Side-chain replacements in a minibinder against a Verrucomicrobiota carbohydrate-binding domain-containing protein

The most distinctive residue of this site is a tryptophan, the first of two in a row, in a loop rich in aromatic side chains. It belongs to a carbohydrate-binding domain-containing protein from Verrucomicrobiota, and the site also takes in a glycine-rich loop and two strand glutamates. All structures here are computed, and every verdict on binding comes from a prediction for the interface, not a measurement.

Target sequence: MQTSTLKKSVSLLLGLCFFATSALAQRVEVTADKPEFDDLQSPELGGNTGKKKWDPKDWLEVEVKLKLQAKPEPKDGFVDNLQIRWFVAVEDPVGKGYFLLEKDVTYVNIPVDEEVFASVYLAPSTIKRLTGGDRAGKQAVWGVAGEVTYNGTKVAEFSSKPTKEWWKSTKLARTDKFPLMSKGDTPFKFLWWDRYLQEQEGRR

Starting binder, 83 residues: MPPEEIVVLDVAPVMPIEKDGKTKYLVAFEYKNAKGVVRHAVYISSNLEDVLAVKSGERYRARFEKRKLKGKPETQAVYIEKL

The first design carries P16K, in the binder's second strand, where Pro16 has no consistent contact with the target. The replacement is predicted to stabilize the complex greatly and is carried forward. Lys16 makes a backbone-to-backbone hydrogen bond with target Glu44, lies against Gly47 and Trp54, and hydrogen bonds to the backbone of Asn48. Binder Val14 also pairs with the backbone of target Gly47. Proline has no amide hydrogen, so removing it probably lets this strand edge pair with the glycine-rich loop.

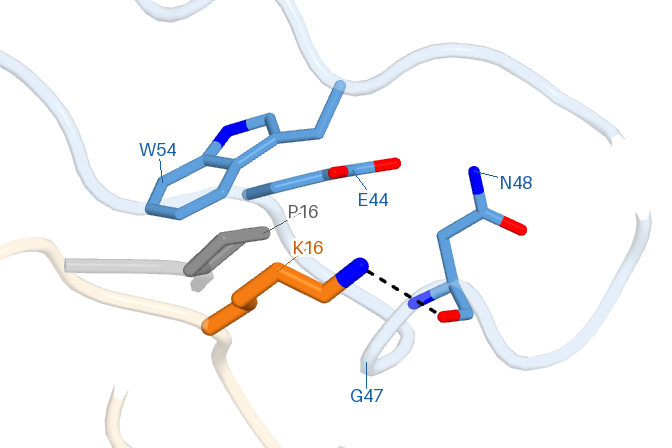
P16K beside target Glu44, Gly47, Asn48 and Trp54, with the old side chain gray, the new one orange and target residues blue. Throughout, dashed lines are the polar contacts of just the one model drawn; the text goes by what most predictions agree on, which may be fewer bonds.

L69W changes a fifth-strand leucine that touches target Leu191 and Trp192, the tryptophan introduced above, and makes a backbone hydrogen bond to the latter. This design scores far below the best design so far. Trp69 keeps all those contacts, so they do not explain the drop. Binder Lys72 loses its backbone hydrogen bond to Trp192, which may mean that the larger ring disturbs the neighboring fit.

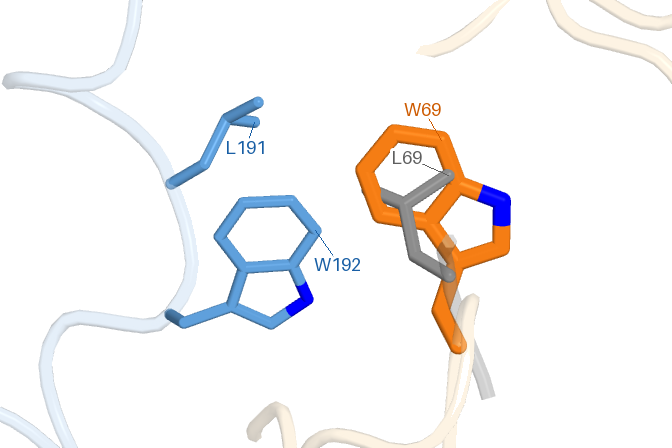
L69W with target Leu191 and Trp192.

In A12Q/L69V/E74D, Leu69 changes along with loop residue Ala12, which rests on target Phe190, and sixth-strand Glu74, which touches target Leu191 and Trp192 and hydrogen bonds to the Trp192 backbone. The combination is expected to reduce affinity sharply. Gln12 still meets Phe190, and both hydrogen bonds survive, but Val69 loses the leucine's packing and Asp74 no longer reaches Leu191. Shorter side chains plausibly loosen the fit, though no single replacement can be blamed.

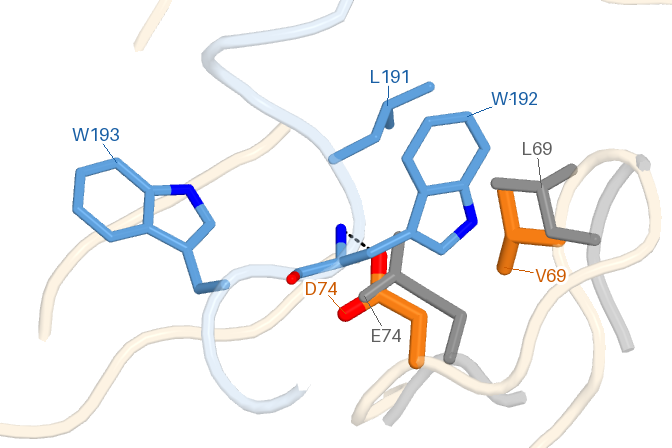
E74D and L69V with target Leu191, Trp192 and Trp193.

K16Q/I17Y/E74Q alters the binder's Lys16, which lies along the glycine-rich loop, its Ile17, which touches target Pro43, and its Glu74, beside target Trp192. The result scores below the best design so far. Gln16 keeps the backbone bond to target Glu44 but leaves Trp54, Tyr17 has no lasting contact, and Gln74 loses target Leu191. Binder Val14 also loses its backbone pairing. Any of these could contribute.

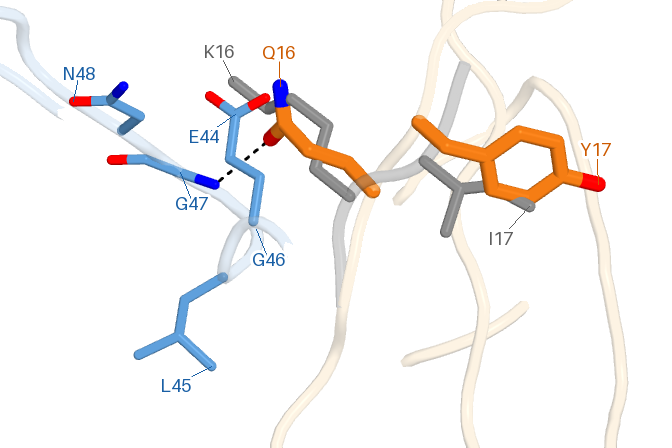
K16Q and I17Y with target Glu44 through Asn48, the old binder laid onto the new pose.

K72A replaces a sixth-strand lysine that forms salt bridges with target Glu61 and Glu63, lies against Trp192 and Arg195, and hydrogen bonds to Tyr196. A large destabilization is predicted, and the binder can no longer be placed reliably on the target. Alanine presumably lacks both the charge to pair with the glutamates and the length to cover the tryptophan.

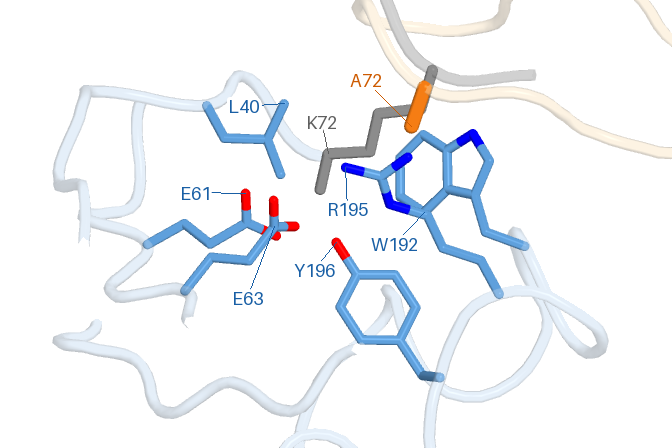
K72A laid onto the earlier design's pose, with target Glu61, Glu63, Trp192, Arg195 and Tyr196.

With E74I, the glutamate that touches target Leu191 and bonds to the Trp192 backbone changes alone. Affinity is expected to fall steeply. Ile74 only grazes target Trp192 and Asp194, and binder Lys16 loses target Trp54. A hydrocarbon side chain cannot accept a hydrogen bond, which is the likeliest cost.

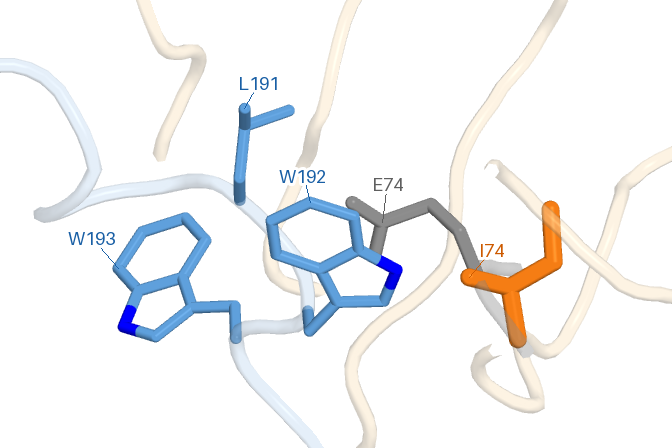
E74I with target Leu191, Trp192 and Trp193.

E18L sits in the second strand, where Glu18 leans on target Trp54. It is expected to enhance affinity and joins P16K in the best design so far. Leu18 covers both Trp54 and target Pro56. An indole and a proline ring offer a largely nonpolar surface, which probably suits leucine better than a carboxylate.

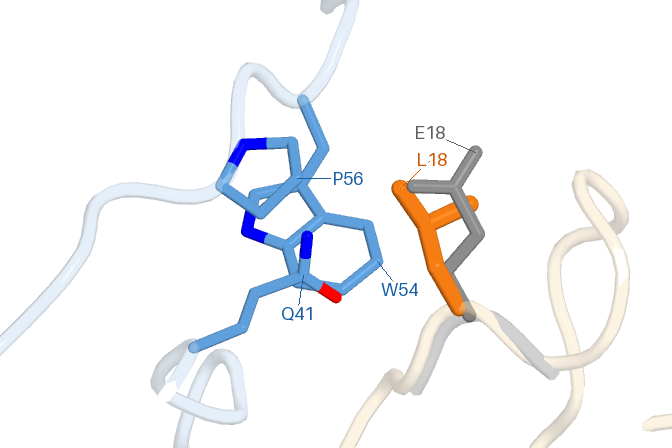
E18L with target Gln41, Trp54 and Pro56.

K72R exchanges the lysine bridging target Glu61 and Glu63 for another positive residue. This design scores below its parent. Arg72 keeps both salt bridges and the hydrogen bond to target Tyr196, while sitting close to the like charge of target Arg195. Lysine does that in some models too, so repulsion is a partial explanation at most, and the broader guanidinium group may simply fit less well.

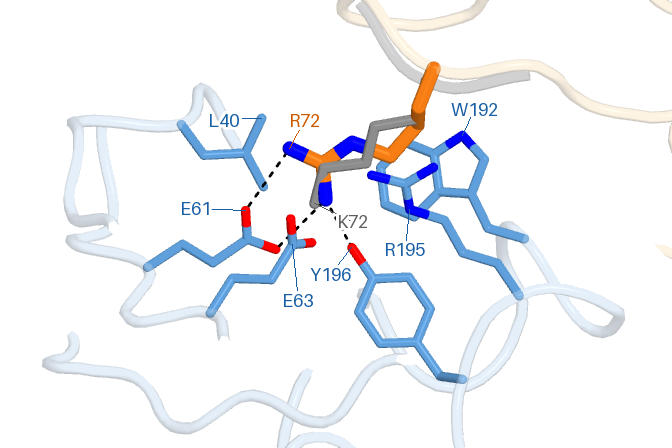
K72R with target Glu61, Glu63, Trp192, Arg195 and Tyr196.

L69G removes the side chain with which binder Leu69 touches target Leu191. The change is predicted to destabilize the complex strongly. Gly69 retains the backbone hydrogen bond to target Trp192 but none of the packing, and binder His40 loses a hydrogen bond to target Trp193. Lost nonpolar contact and a more flexible strand are both plausible causes.

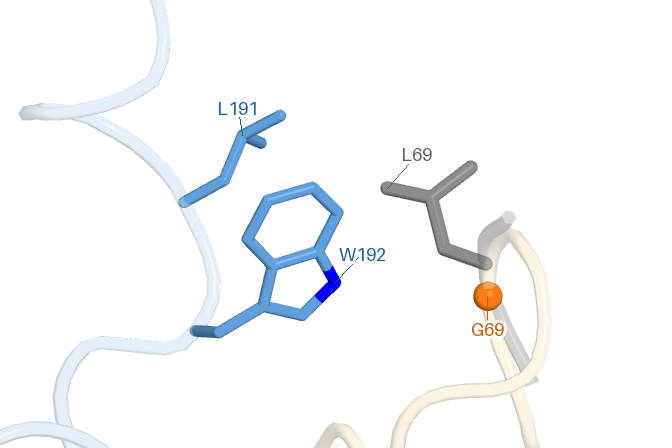
L69G with target Leu191 and Trp192.

In the third strand, A28I enlarges an alanine that touches target Phe190. It scores far below the best design so far. Ile28 reaches both Phe190 and Leu191 on the target, but binder Leu26 and Leu69 lose their contact with Leu191. The added bulk seems to displace neighbors that already fit.

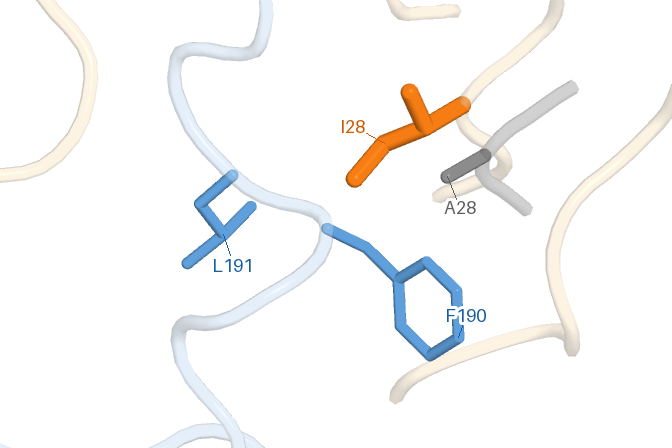
A28I with target Phe190 and Leu191.

On the same strand, L26K changes a leucine resting against target Leu191. A large loss of affinity is expected, and no dependable binding arrangement emerges. There are no new contacts to interpret, but burying a charge against a nonpolar side chain is likely to be costly.

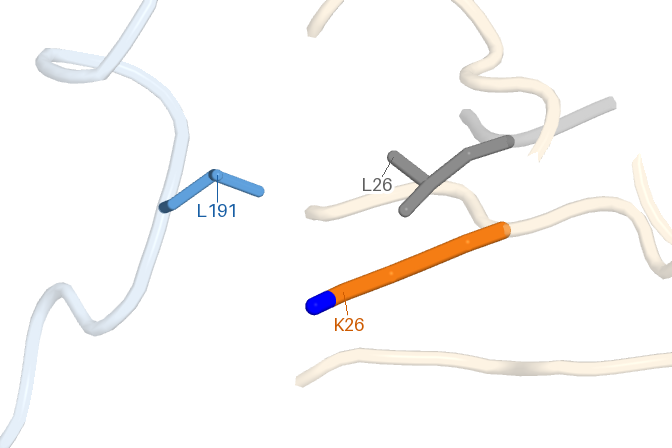
L26K with target Leu191.

A12L puts leucine in place of the loop alanine that lies on target Phe190. The complex is predicted to be much less stable, with the binder's position left uncertain. As at binder position 28, there may be room for little more than a methyl group beside this ring.

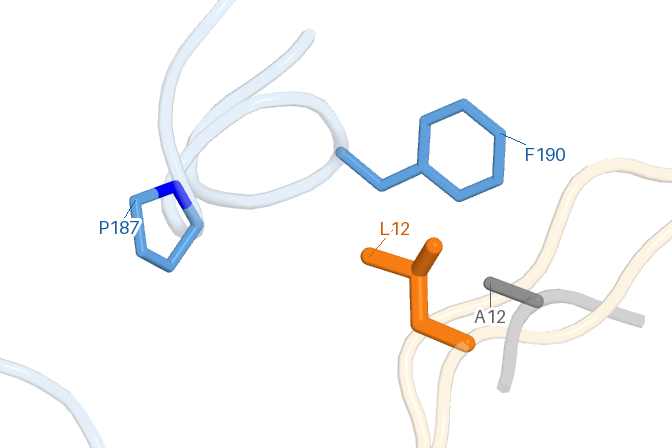
A12L with target Pro187 and Phe190.

H40V concerns the binder's fourth strand, where His40 both lies against target Trp193 and hydrogen bonds to it. The design scores far lower than the best design so far. Val40 touches target Trp193 and Asp194 but makes no hydrogen bond, suggesting that nonpolar contact alone cannot stand in for the flat, polar imidazole.

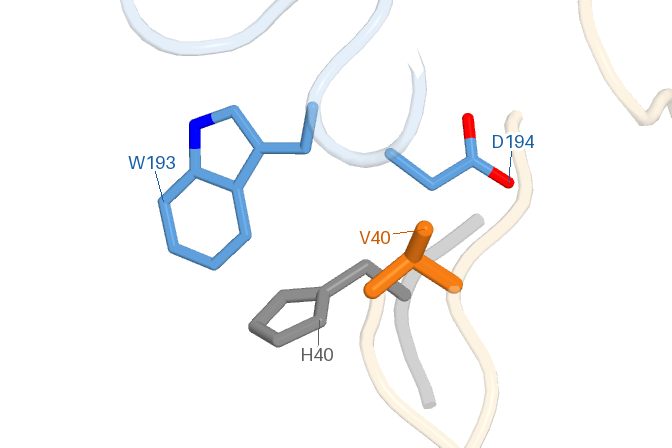
H40V with target Trp193 and Asp194.

L18T returns to the leucine covering target Trp54 and Pro56. It is expected to reduce affinity greatly. Thr18 only brushes Trp54, and binder Lys16 loses that ring too. Threonine is probably too short and polar for this surface.

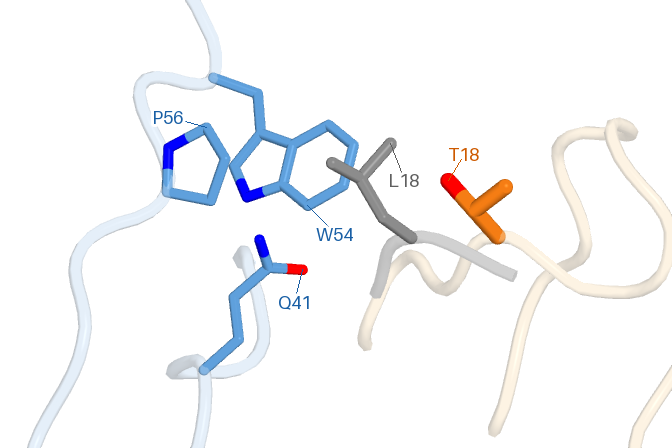
L18T with target Gln41, Trp54 and Pro56.

L18I swaps the same leucine, on target Trp54 and Pro56, for its isomer. This scores below the best design so far, though less severely than threonine does. Ile18 keeps Trp54 but misses Pro56, so shape appears to matter as well as hydrophobicity: leucine branches farther from the backbone.

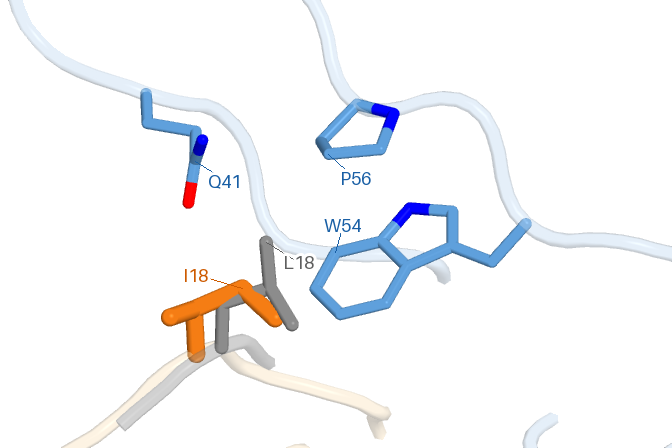
L18I with target Gln41, Trp54 and Pro56.

I17Y/H40D/E74V changes the binder residues that meet target Pro43, Trp193 and the Leu191-Trp192 pair, respectively. Together the replacements are predicted to destabilize the complex severely, and the modelled placement becomes unreliable. Val74 cannot make the glutamate's hydrogen bond, and Asp40 might bring negative charge near target Asp194, but the effects cannot be separated.

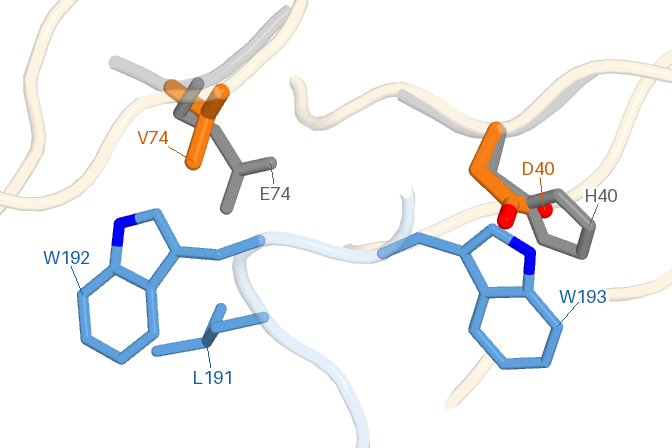
H40D and E74V laid onto the earlier design's pose, with target Leu191, Trp192 and Trp193.

K72L puts a nonpolar side chain where the lysine lies along target Trp192 and pairs with Glu61 and Glu63. Expected affinity drops a long way, and no trustworthy complex is obtained. Taken with the alanine and arginine designs, this suggests that the position needs a positive charge on a long, slender side chain.

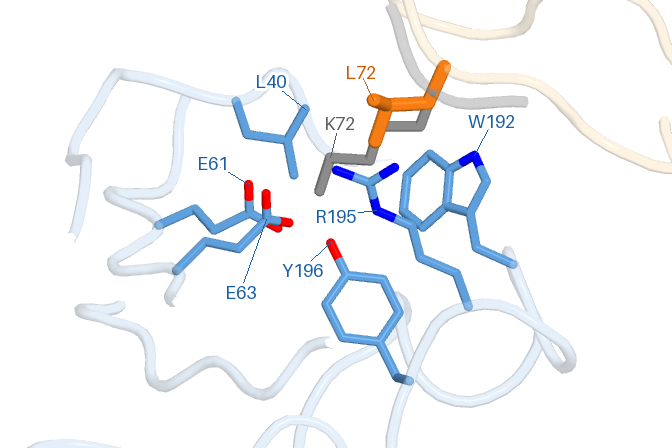
K72L laid onto the earlier design's pose, with target Glu61, Glu63, Trp192, Arg195 and Tyr196.

I17Y/T23I/K70L replaces Ile17, which touches target Pro43, third-strand Thr23, which skims target Trp54, and loop residue Lys70, which hydrogen bonds to target Gln41 and leans on Trp192. The set is predicted to stabilize the complex and is kept. Tyr17 lies on Pro43, Ile23 meets target Lys51, and Leu70 rests against Gln41 and Trp192. Binder Leu18 also gains a backbone hydrogen bond to Gln41. Better nonpolar coverage may be the reason, but the credit belongs to the group.

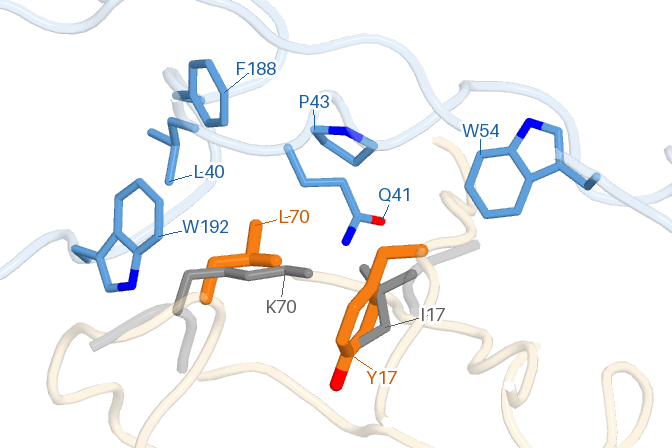
K70L and I17Y with target Gln41, Pro43, Trp54 and Trp192.

That design, P16K/I17Y/E18L/T23I/K70L, is the best overall. It scores far above the starting binder, and its interface is predicted with confidence.

Final binder sequence: MPPEEIVVLDVAPVMKYLKDGKIKYLVAFEYKNAKGVVRHAVYISSNLEDVLAVKSGERYRARFEKRKLLGKPETQAVYIEKL

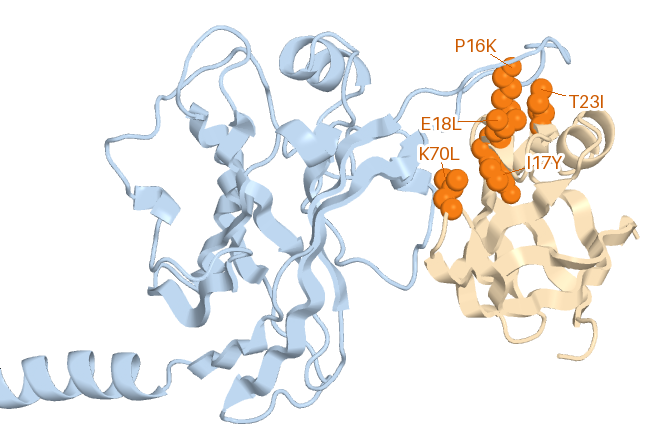
The whole final complex, with the target pale blue, the binder pale orange and the side chains that differ from the start as orange spheres.

The predictions favor a binder that fits closely around the target's Phe190 to Trp193 stretch. That means small alanines at binder positions 12 and 28 against Phe190, leucines at 26 and 69 against Leu191, and hydrogen bonds from His40 to Trp193 and from Glu74 to the Trp192 backbone. Binder position 72 does best with lysine, reaching target Glu61 and Glu63.

Along the binder's second strand, they favor a backbone free to pair with the glycine-rich loop, with Lys16 beside target Trp54 and Leu18 spanning Trp54 and Pro56. Binder Tyr17, Ile23 and Leu70 are supported only as a set. They argue against proline at binder position 16, extra bulk at 12, 28 or 69, glycine at 69, beta-branching at 18, lysine at 26, and nonpolar replacements for the polar contacts at 40, 72 and 74.